# Side-chain replacements in a nanobody against S-adenosylmethionine decarboxylase

The target is S-adenosylmethionine decarboxylase proenzyme from Betaproteobacteria.

Target sequence: MQLAGQHCLLDVSGIDIEWAKDAVRIEALLREVAHAAGATIINSHFHTFGAGGGVTGVLLLAESHISIHTWPEHAYAALDIFMCGSHQIELALCLLKSKMQSDFININMINRGLPTNLN

Starting nanobody, numbered sequentially like the target: QVQLQESGGGLVQPGGSLRLSCAASGGTLSDYDMSWVRQAPGEGREWVSSISKRDGSTFYADSVKGRFTIARDNVKNTLYLLMDSLKSDDTAVYYCAKLVIDDNGNLVFHWGQGTQVTVSS

In silico complex, binder last:
Amino acid sequence: MQLAGQHCLLDVSGIDIEWAKDAVRIEALLREVAHAAGATIINSHFHTFGAGGGVTGVLLLAESHISIHTWPEHAYAALDIFMCGSHQIELALCLLKSKMQSDFININMINRGLPTNLN
Amino acid sequence: QVQLQESGGGLVQPGGSLRLSCAASGGTLSDYDMSWVRQAPGEGREWVSSISKRDGSTFYADSVKGRFTIARDNVKNTLYLLMDSLKSDDTAVYYCAKLVIDDNGNLVFHWGQGTQVTVSS
């Protein structure tokens, strides 16, 4: 079996609403997560919808990517983290759990790279 | 289940040093990615440092880089945090922690009762 990596889908609720509107602070957190996981950052793009709206963004990594979309009106963010190597993802998750100051993070982990196993 | 007990905290002057210990029972520390997390009064949790189970690589928050060192002693089954050049901003309860995914898919820390570090002039 040859795995390309793991994809973590995260539902984060109870997030700080002012953070959820702030593309600069969001990007800063995701860059810290990537650095702690040992990832190399290639590029990023973060868009603020303005007027109290949320943020959508992506951090491109040599190893893969991190993306986020926030809904300040629901105190909610959807994140995905795709990385090669499961241990780098675990450190990324540790930092996310610590820094998001969230009451609740639900995670679904998906192995990537195996087209034939339908479960 | 692994049980974690932190110790070594105390009152120290700015610029001082402390060594925190985390004794583990009911399991082997090197089987887990282990972390130190801290919480100041009225603040959220702050990740401090981690050590990888895979290869022993160490990782640090920017706020502590160059001042703190995480280490694991597999013979004593003990995790350490060596803290140098302490500042008042380092005042917090320090927890030895491992991250788990519970049966419902929730991402949670398992940690001990913590040890208080107070840096004051």

All structures and outcomes here are computed predictions, and none has been tested by experiment.

## Step 1: Phenylalanine in place of Leu99, asparagine in place of Gly105

In the binder's CDR3 loop, Leu99 rests against target Leu93, Cys94 and Lys97, while the Gly105 backbone hydrogen-bonds to target Asn106 and Ile107. Do these replacements strengthen or weaken the complex?

Result: They strengthen the modelled complex, and this variant becomes the current lead. Phe99 meets the same helix residues, perhaps covering them more fully. Asn105 keeps both bonds and adds packing against target Ile107. This step alone cannot credit either replacement.

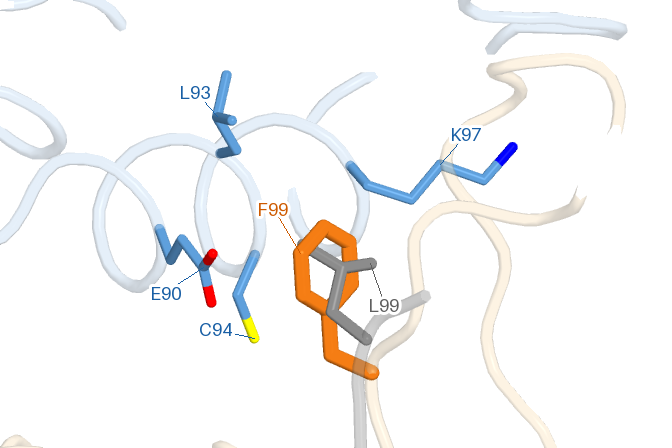
Phenylalanine (orange) in place of Leu99 (gray), with target Glu90, Leu93, Cys94 and Lys97 (blue). These views use one predicted model apiece and draw its polar contacts as dashes; a bond that most other predictions lack is treated as absent in the text.

## Step 2: Proline in place of Asn105

Binder Asn105 bonds through its backbone to target Asn106 and Ile107 and leans on the latter. How does proline affect recognition of the target?

Result: Predicted recognition improves, and Pro105 is carried forward. It keeps those contacts, while binder Asn106 gains contact with target Ile105 and binder Asn104 loses its bond to target Asn106. This exchange does not clearly explain the gain.

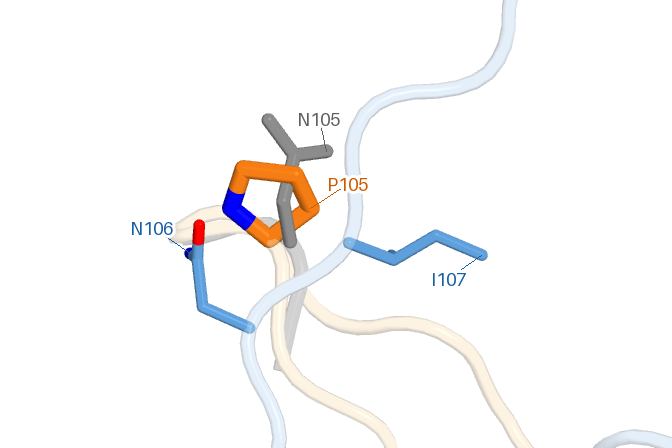
Proline in place of Asn105, with target Asn106 and Ile107.

## Step 3: Glutamate in place of Leu107

Leu107 in CDR3 nestles among target Leu93, Lys97, Ile105 and Ile107, pairing backbones with Ile105. Is the glutamate variant predicted to strengthen or weaken binding?

Result: It is predicted to weaken binding greatly, so leucine stays. No reliable binding arrangement emerges, probably because burying a charge in this largely nonpolar patch is costly.

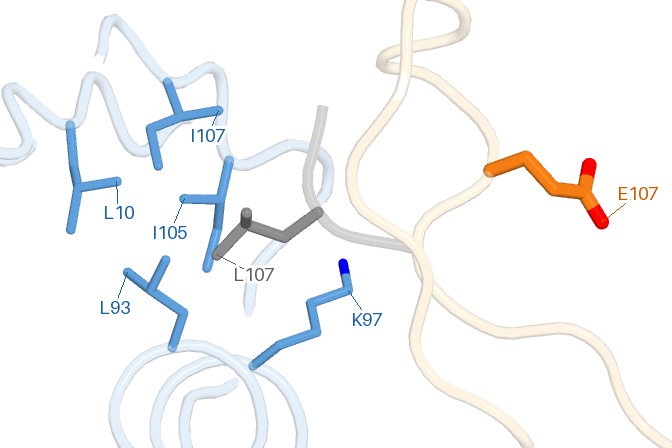
Glutamate in place of Leu107, overlaid on the earlier pose, with target Leu93, Lys97, Ile105 and Ile107.

## Step 4: Tyrosine in place of Asp33, asparagine in place of Phe99

Asp33 in CDR1 touches target Leu91 and Cys94, near the similarly charged Glu90. Binder Phe99 covers target Leu93 and Cys94. What is the net effect of replacing both?

Result: A large net loss in predicted binding, and neither is kept. The binder cannot be placed with confidence. Small, polar asparagine may suit the nonpolar surface poorly, but tyrosine's bulk could also contribute.

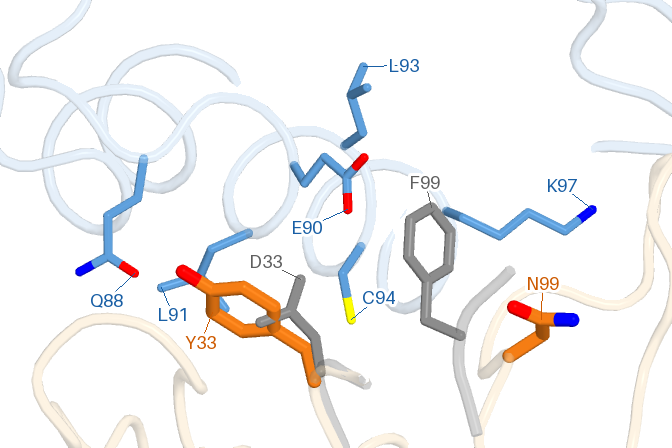
Tyrosine and asparagine in place of Asp33 and Phe99, overlaid on the earlier pose, with target Glu90, Leu91, Leu93 and Cys94.

## Step 5: Leucine in place of Phe99

Binder Phe99 lies against target Leu93 and Cys94. Does restoring leucine strengthen or weaken the complex?

Result: It greatly weakens the modelled complex, so Phe99 stays. Leucine touches both residues plus Lys97, but binder Asp33 loses target Cys94, and the bond between the two chains' Asn106 residues disappears. Phenylalanine's flat ring probably seats the binder better.

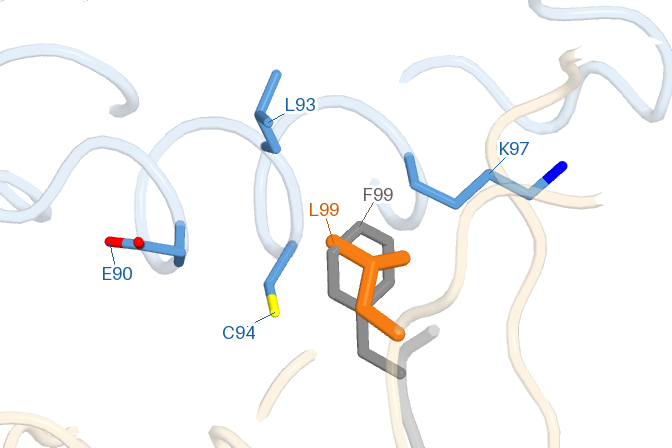
Leucine in place of Phe99, with target Leu93, Cys94 and Lys97.

## Step 6: Leucine in place of Phe109

Phe109 in CDR3 spans target Cys94, Lys97 and Ser98. What does leucine do to recognition?

Result: Predicted recognition suffers badly, and the current lead stands. Leucine only grazes target Lys97, and binder Asp33, Phe59 and Phe99 lose some packing. The broad ring appears necessary to cover this stretch of helix.

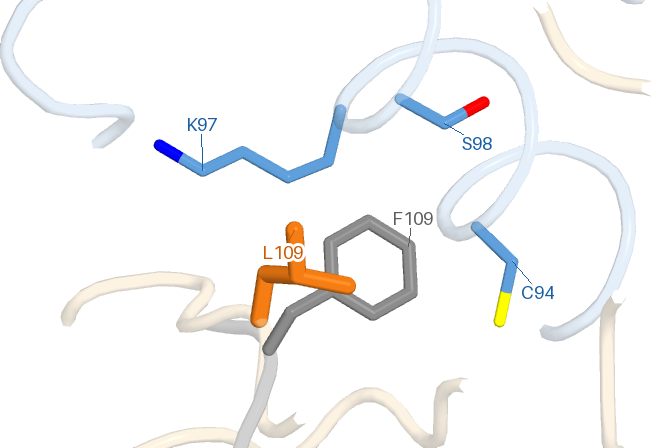
Leucine in place of Phe109, with target Cys94, Lys97 and Ser98.

## Step 7: Threonine in place of Arg54

Arg54 in CDR2 hydrogen-bonds to the target backbone at Gly85 and His87 and lies along Gln88. Is threonine expected to strengthen or weaken binding?

Result: It is expected to weaken binding and is dropped. Threonine just brushes target Gln88, apparently too short to reach the loop backbone.

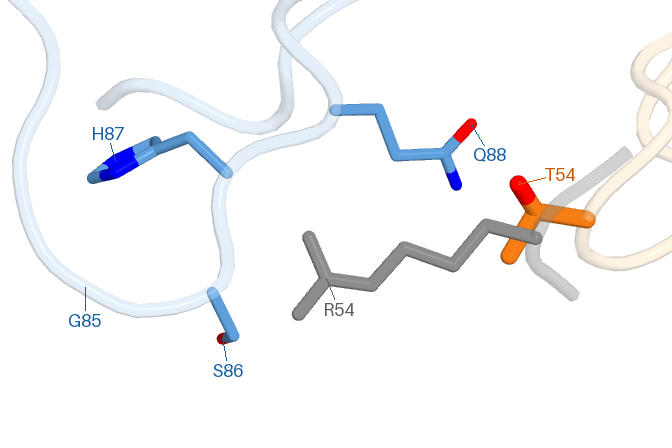
Threonine in place of Arg54, with target Gly85, Ser86, His87 and Gln88.

## Step 8: Tryptophan in place of Phe99

Binder Phe99 contacts target Leu93 and Cys94. What is the net effect of a larger ring?

Result: A large net loss in computed binding, so Phe99 remains. Tryptophan keeps those contacts and reaches target Glu90, but binder Asp33 parts from target Leu91 and Cys94. The extra bulk may push neighbours off the helix.

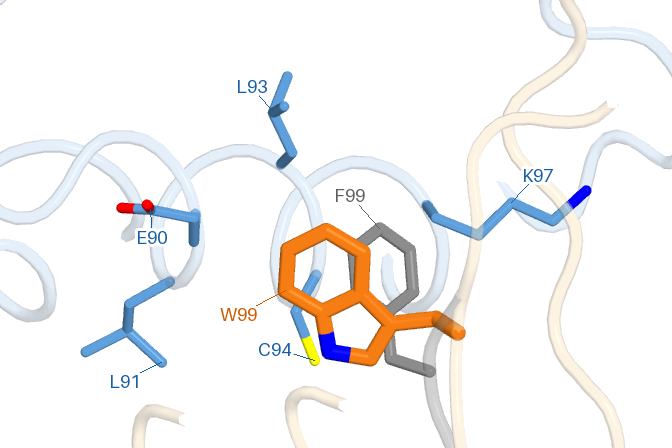
Tryptophan in place of Phe99, with target Glu90, Leu91, Leu93 and Cys94.

## Step 9: Tyrosine in place of Phe99, histidine in place of Phe109

Together these binder phenylalanines cover target Leu93, Cys94, Lys97 and Ser98. Do more polar rings strengthen or weaken the complex?

Result: They sharply weaken the predicted complex and are discarded. No dependable pose emerges. Burying polar groups may be the cost, though the two effects cannot be separated.

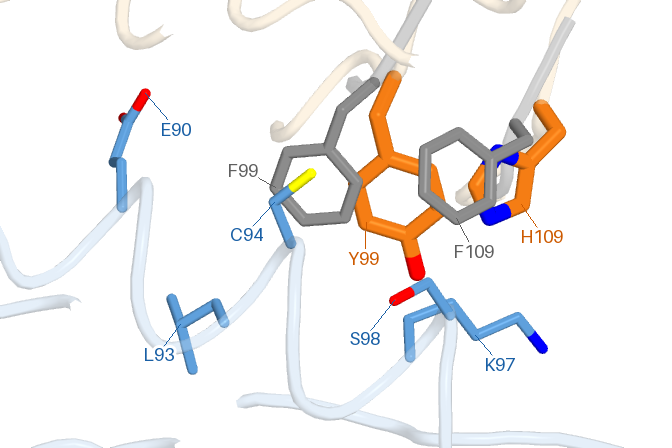
Tyrosine and histidine in place of Phe99 and Phe109, overlaid on the earlier pose, with target Leu93, Cys94, Lys97 and Ser98.

## Step 10: Isoleucine in place of Phe109

Binder Phe109 rests on target Cys94, Lys97 and Ser98. How does recognition respond to isoleucine?

Result: Modelled recognition suffers greatly, so Phe109 stays. Isoleucine retains only target Lys97, and new contacts from binder Arg45, Trp47 and Ser50 do not compensate. As with leucine, hydrophobicity without the ring's reach seems insufficient.

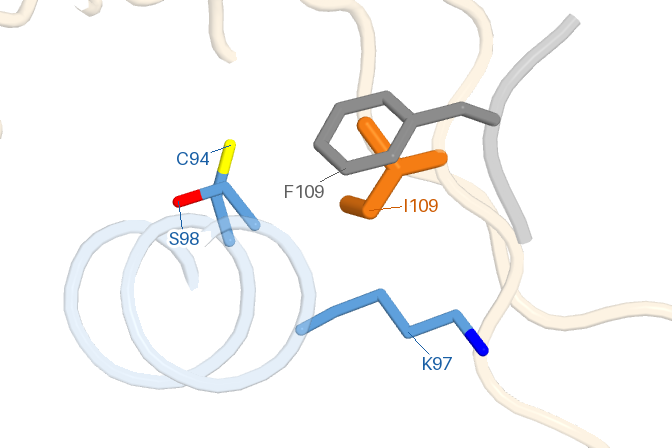
Isoleucine in place of Phe109, with target Cys94, Lys97 and Ser98.

## Step 11: Glutamine in place of Ser52

Ser52 in CDR2 hydrogen-bonds to target Gln88. Is the glutamine variant predicted to bind more or less strongly?

Result: It is predicted to bind far less strongly, and serine is retained. The binder's placement becomes uncertain. Glutamine can also form hydrogen bonds but is probably too long for this space.

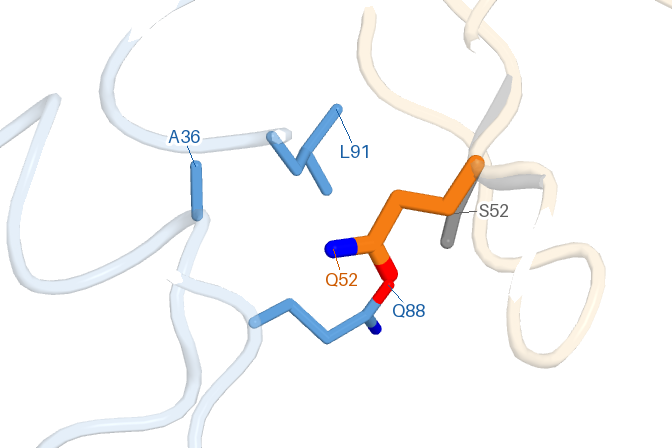
Glutamine in place of Ser52, overlaid on the earlier pose, with target Ala36, Gln88 and Leu91.

## Step 12: Methionine in place of Phe99

Binder Phe99 sits on target Leu93 and Cys94. What is the net effect of methionine there?

Result: A large net loss in predicted binding, leaving the current lead unchanged. Methionine touches both residues and Glu90, but the neighbouring contacts lost with leucine disappear again. A flexible chain may not reproduce the ring's fit.

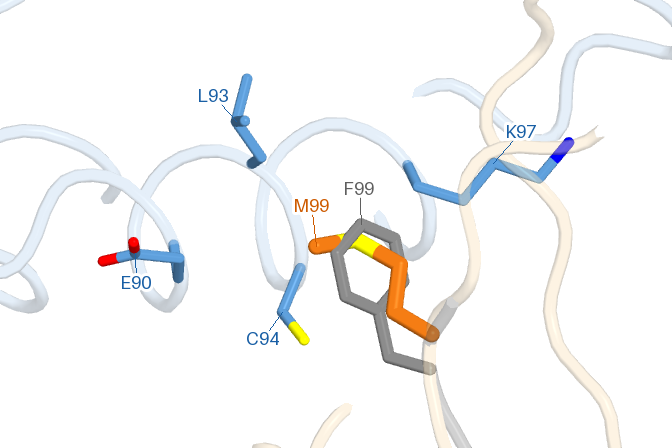
Methionine in place of Phe99, with target Glu90, Leu93 and Cys94.

## Step 13: Isoleucine in place of Ser35

Ser35 in CDR1 lies just within reach of target Cys94. Does isoleucine strengthen or weaken the complex?

Result: It weakens the modelled complex and is not kept. Isoleucine only skims target Cys94 and Ser98. Binder Ile101 gains contact with target Glu90, while binder Asn106 loses target Ile105, leaving no clear explanation.

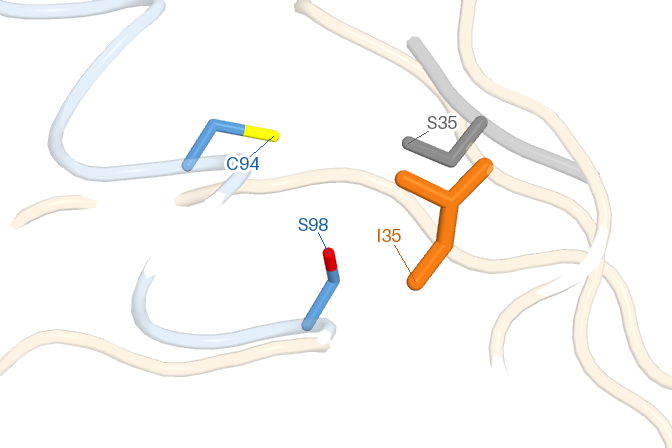
Isoleucine in place of Ser35, with target Cys94 and Ser98.

## Step 14: Histidine in place of Lys53

Lys53 in CDR2 forms a salt bridge with target Glu90. How does histidine affect recognition?

Result: Predicted recognition suffers severely, so lysine stays. A hydrogen bond replaces the salt bridge, and binder Asp33 loses its packing. Shorter and mostly neutral, histidine probably lacks lysine's combination of reach and charge.

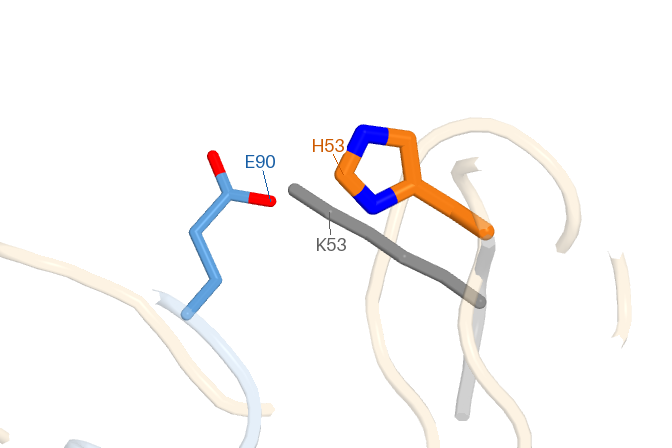
Histidine in place of Lys53, with target Glu90.

## Step 15: Glycine in place of Pro105

Binder Pro105 touches target Ile107 and bonds through its backbone to target Asn106 and Ile107. Is glycine predicted to strengthen or weaken binding?

Result: It is predicted to strengthen binding, and this variant becomes the current lead. Glycine keeps only the backbone pairing with target Ile107. However, binder Asn104 regains its bond to target Asn106, binder Arg54 bonds to target Ser86, and binder Ile101 meets target Glu90. Having no side chain here may let the loop settle better.

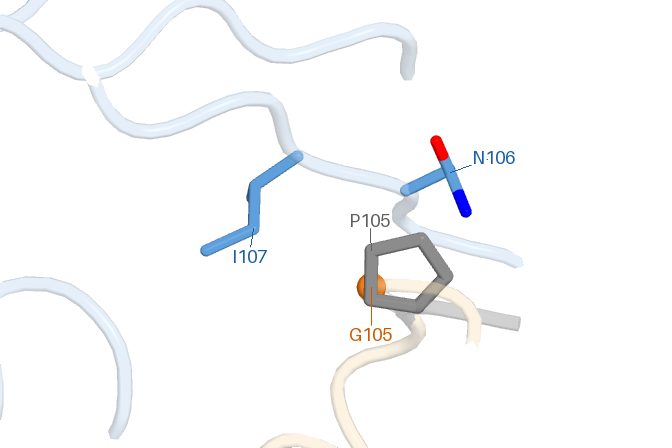
Glycine in place of Pro105, with target Asn106 and Ile107.

## Step 16: Glutamate in place of Asp55

Asp55 in CDR2 hydrogen-bonds to target Gln88. What is the net effect of lengthening it to glutamate?

Result: A large net loss in computed binding, so aspartate remains. Glutamate keeps the bond, but binder Ser52 loses its bond to target Gln88, and binder Arg54 loses those to target Gly85 and Ser86. The added length likely disturbs this network.

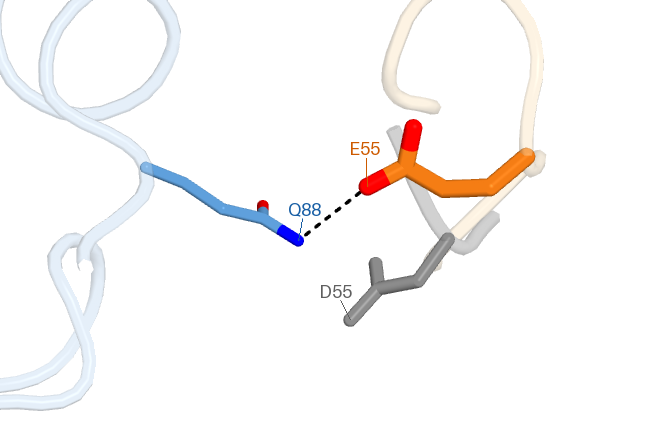
Glutamate in place of Asp55, with target Gln88.

## Step 17: Arginine in place of Ser50, serine in place of Arg54

In CDR2, Ser50 grazes target Cys94 and Leu95, while Arg54 bonds to the target backbone from Gly85 to His87 and touches Gln88. Does this pair of replacements strengthen or weaken the complex?

Result: It greatly weakens the predicted complex and is dropped. No trustworthy pose is found. Crowding at the helix, lost loop bonds or both could be responsible.

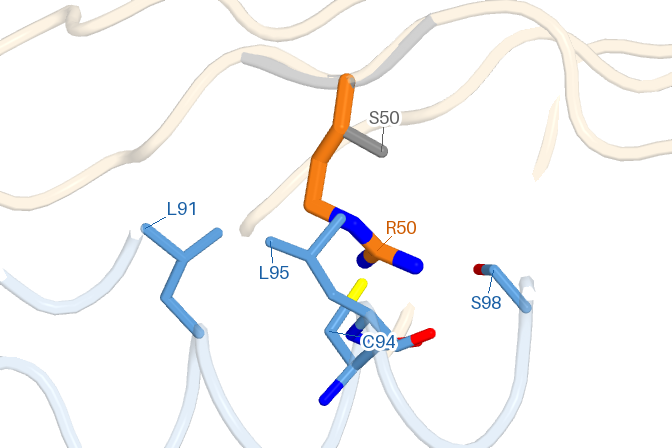
Arginine in place of Ser50, overlaid on the earlier pose, with target Leu91, Cys94, Leu95 and Ser98.

## Step 18: Arginine in place of Asp33

Binder Asp33 contacts target Leu91 and Cys94, close to negatively charged Glu90. What does reversing its charge do to recognition?

Result: Predicted recognition suffers greatly, and Asp33 stays. The binder has no well-defined placement. Arginine could attract target Glu90 in principle, but it probably does not fit this site.

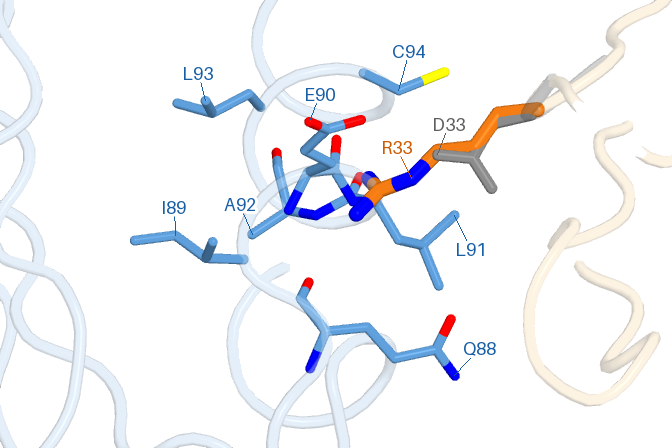
Arginine in place of Asp33, overlaid on the earlier pose, with target Glu90, Leu91 and Cys94.

## Step 19: Arginine in place of Lys53

Binder Lys53 pairs its charge with target Glu90. Is arginine expected to strengthen or weaken binding?

Result: It is expected to weaken binding greatly, so lysine is kept. The salt bridge survives, but binder Asp33, Arg54 and Ile101 lose contact with target Leu91, Ser86 and Glu90, respectively. Arginine's broader tip may displace its neighbours.

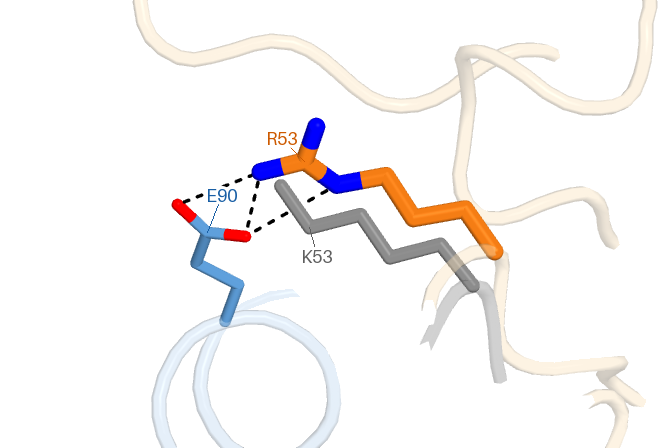
Arginine in place of Lys53, with target Glu90.

## The resulting design

The best design overall comes from step 15: QVQLQESGGGLVQPGGSLRLSCAASGGTLSDYDMSWVRQAPGEGREWVSSISKRDGSTFYADSVKGRFTIARDNVKNTLYLLMDSLKSDDTAVYYCAKFVIDDNGNLVFHWGQGTQVTVSS

It is predicted to bind far better than the starting nanobody. With glycine restored at binder position 105, phenylalanine in place of Leu99 is the only difference and accounts for the gain.

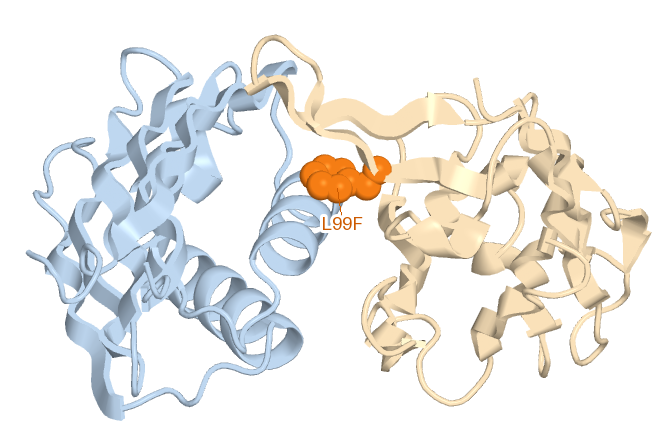
The whole final complex, with the target pale blue, the binder pale orange and the changed side chain, Phe99, as orange spheres.

## What this target wants from a binder

The predictions favor phenylalanine at binder positions 99 and 109, covering the target helix from Leu93 to Ser98. Beside them, they favor nonpolar Leu107 and side-chain-free Gly105 in the binder, whose backbones pair with the target strand.

At the polar end of the site, they favor binder Lys53 opposite target Glu90, binder Arg54 reaching the target loop backbone, and short hydrogen-bonding side chains at binder positions 52 and 55 around target Gln88.

They disfavor nonaromatic substitutes for either phenylalanine, a larger ring at binder position 99, a negative charge at 107, and added bulk at 33, 35, 52 or 55. Even replacements that preserve charge and their own contact can lower predicted binding, apparently by costing neighbouring residues their contacts.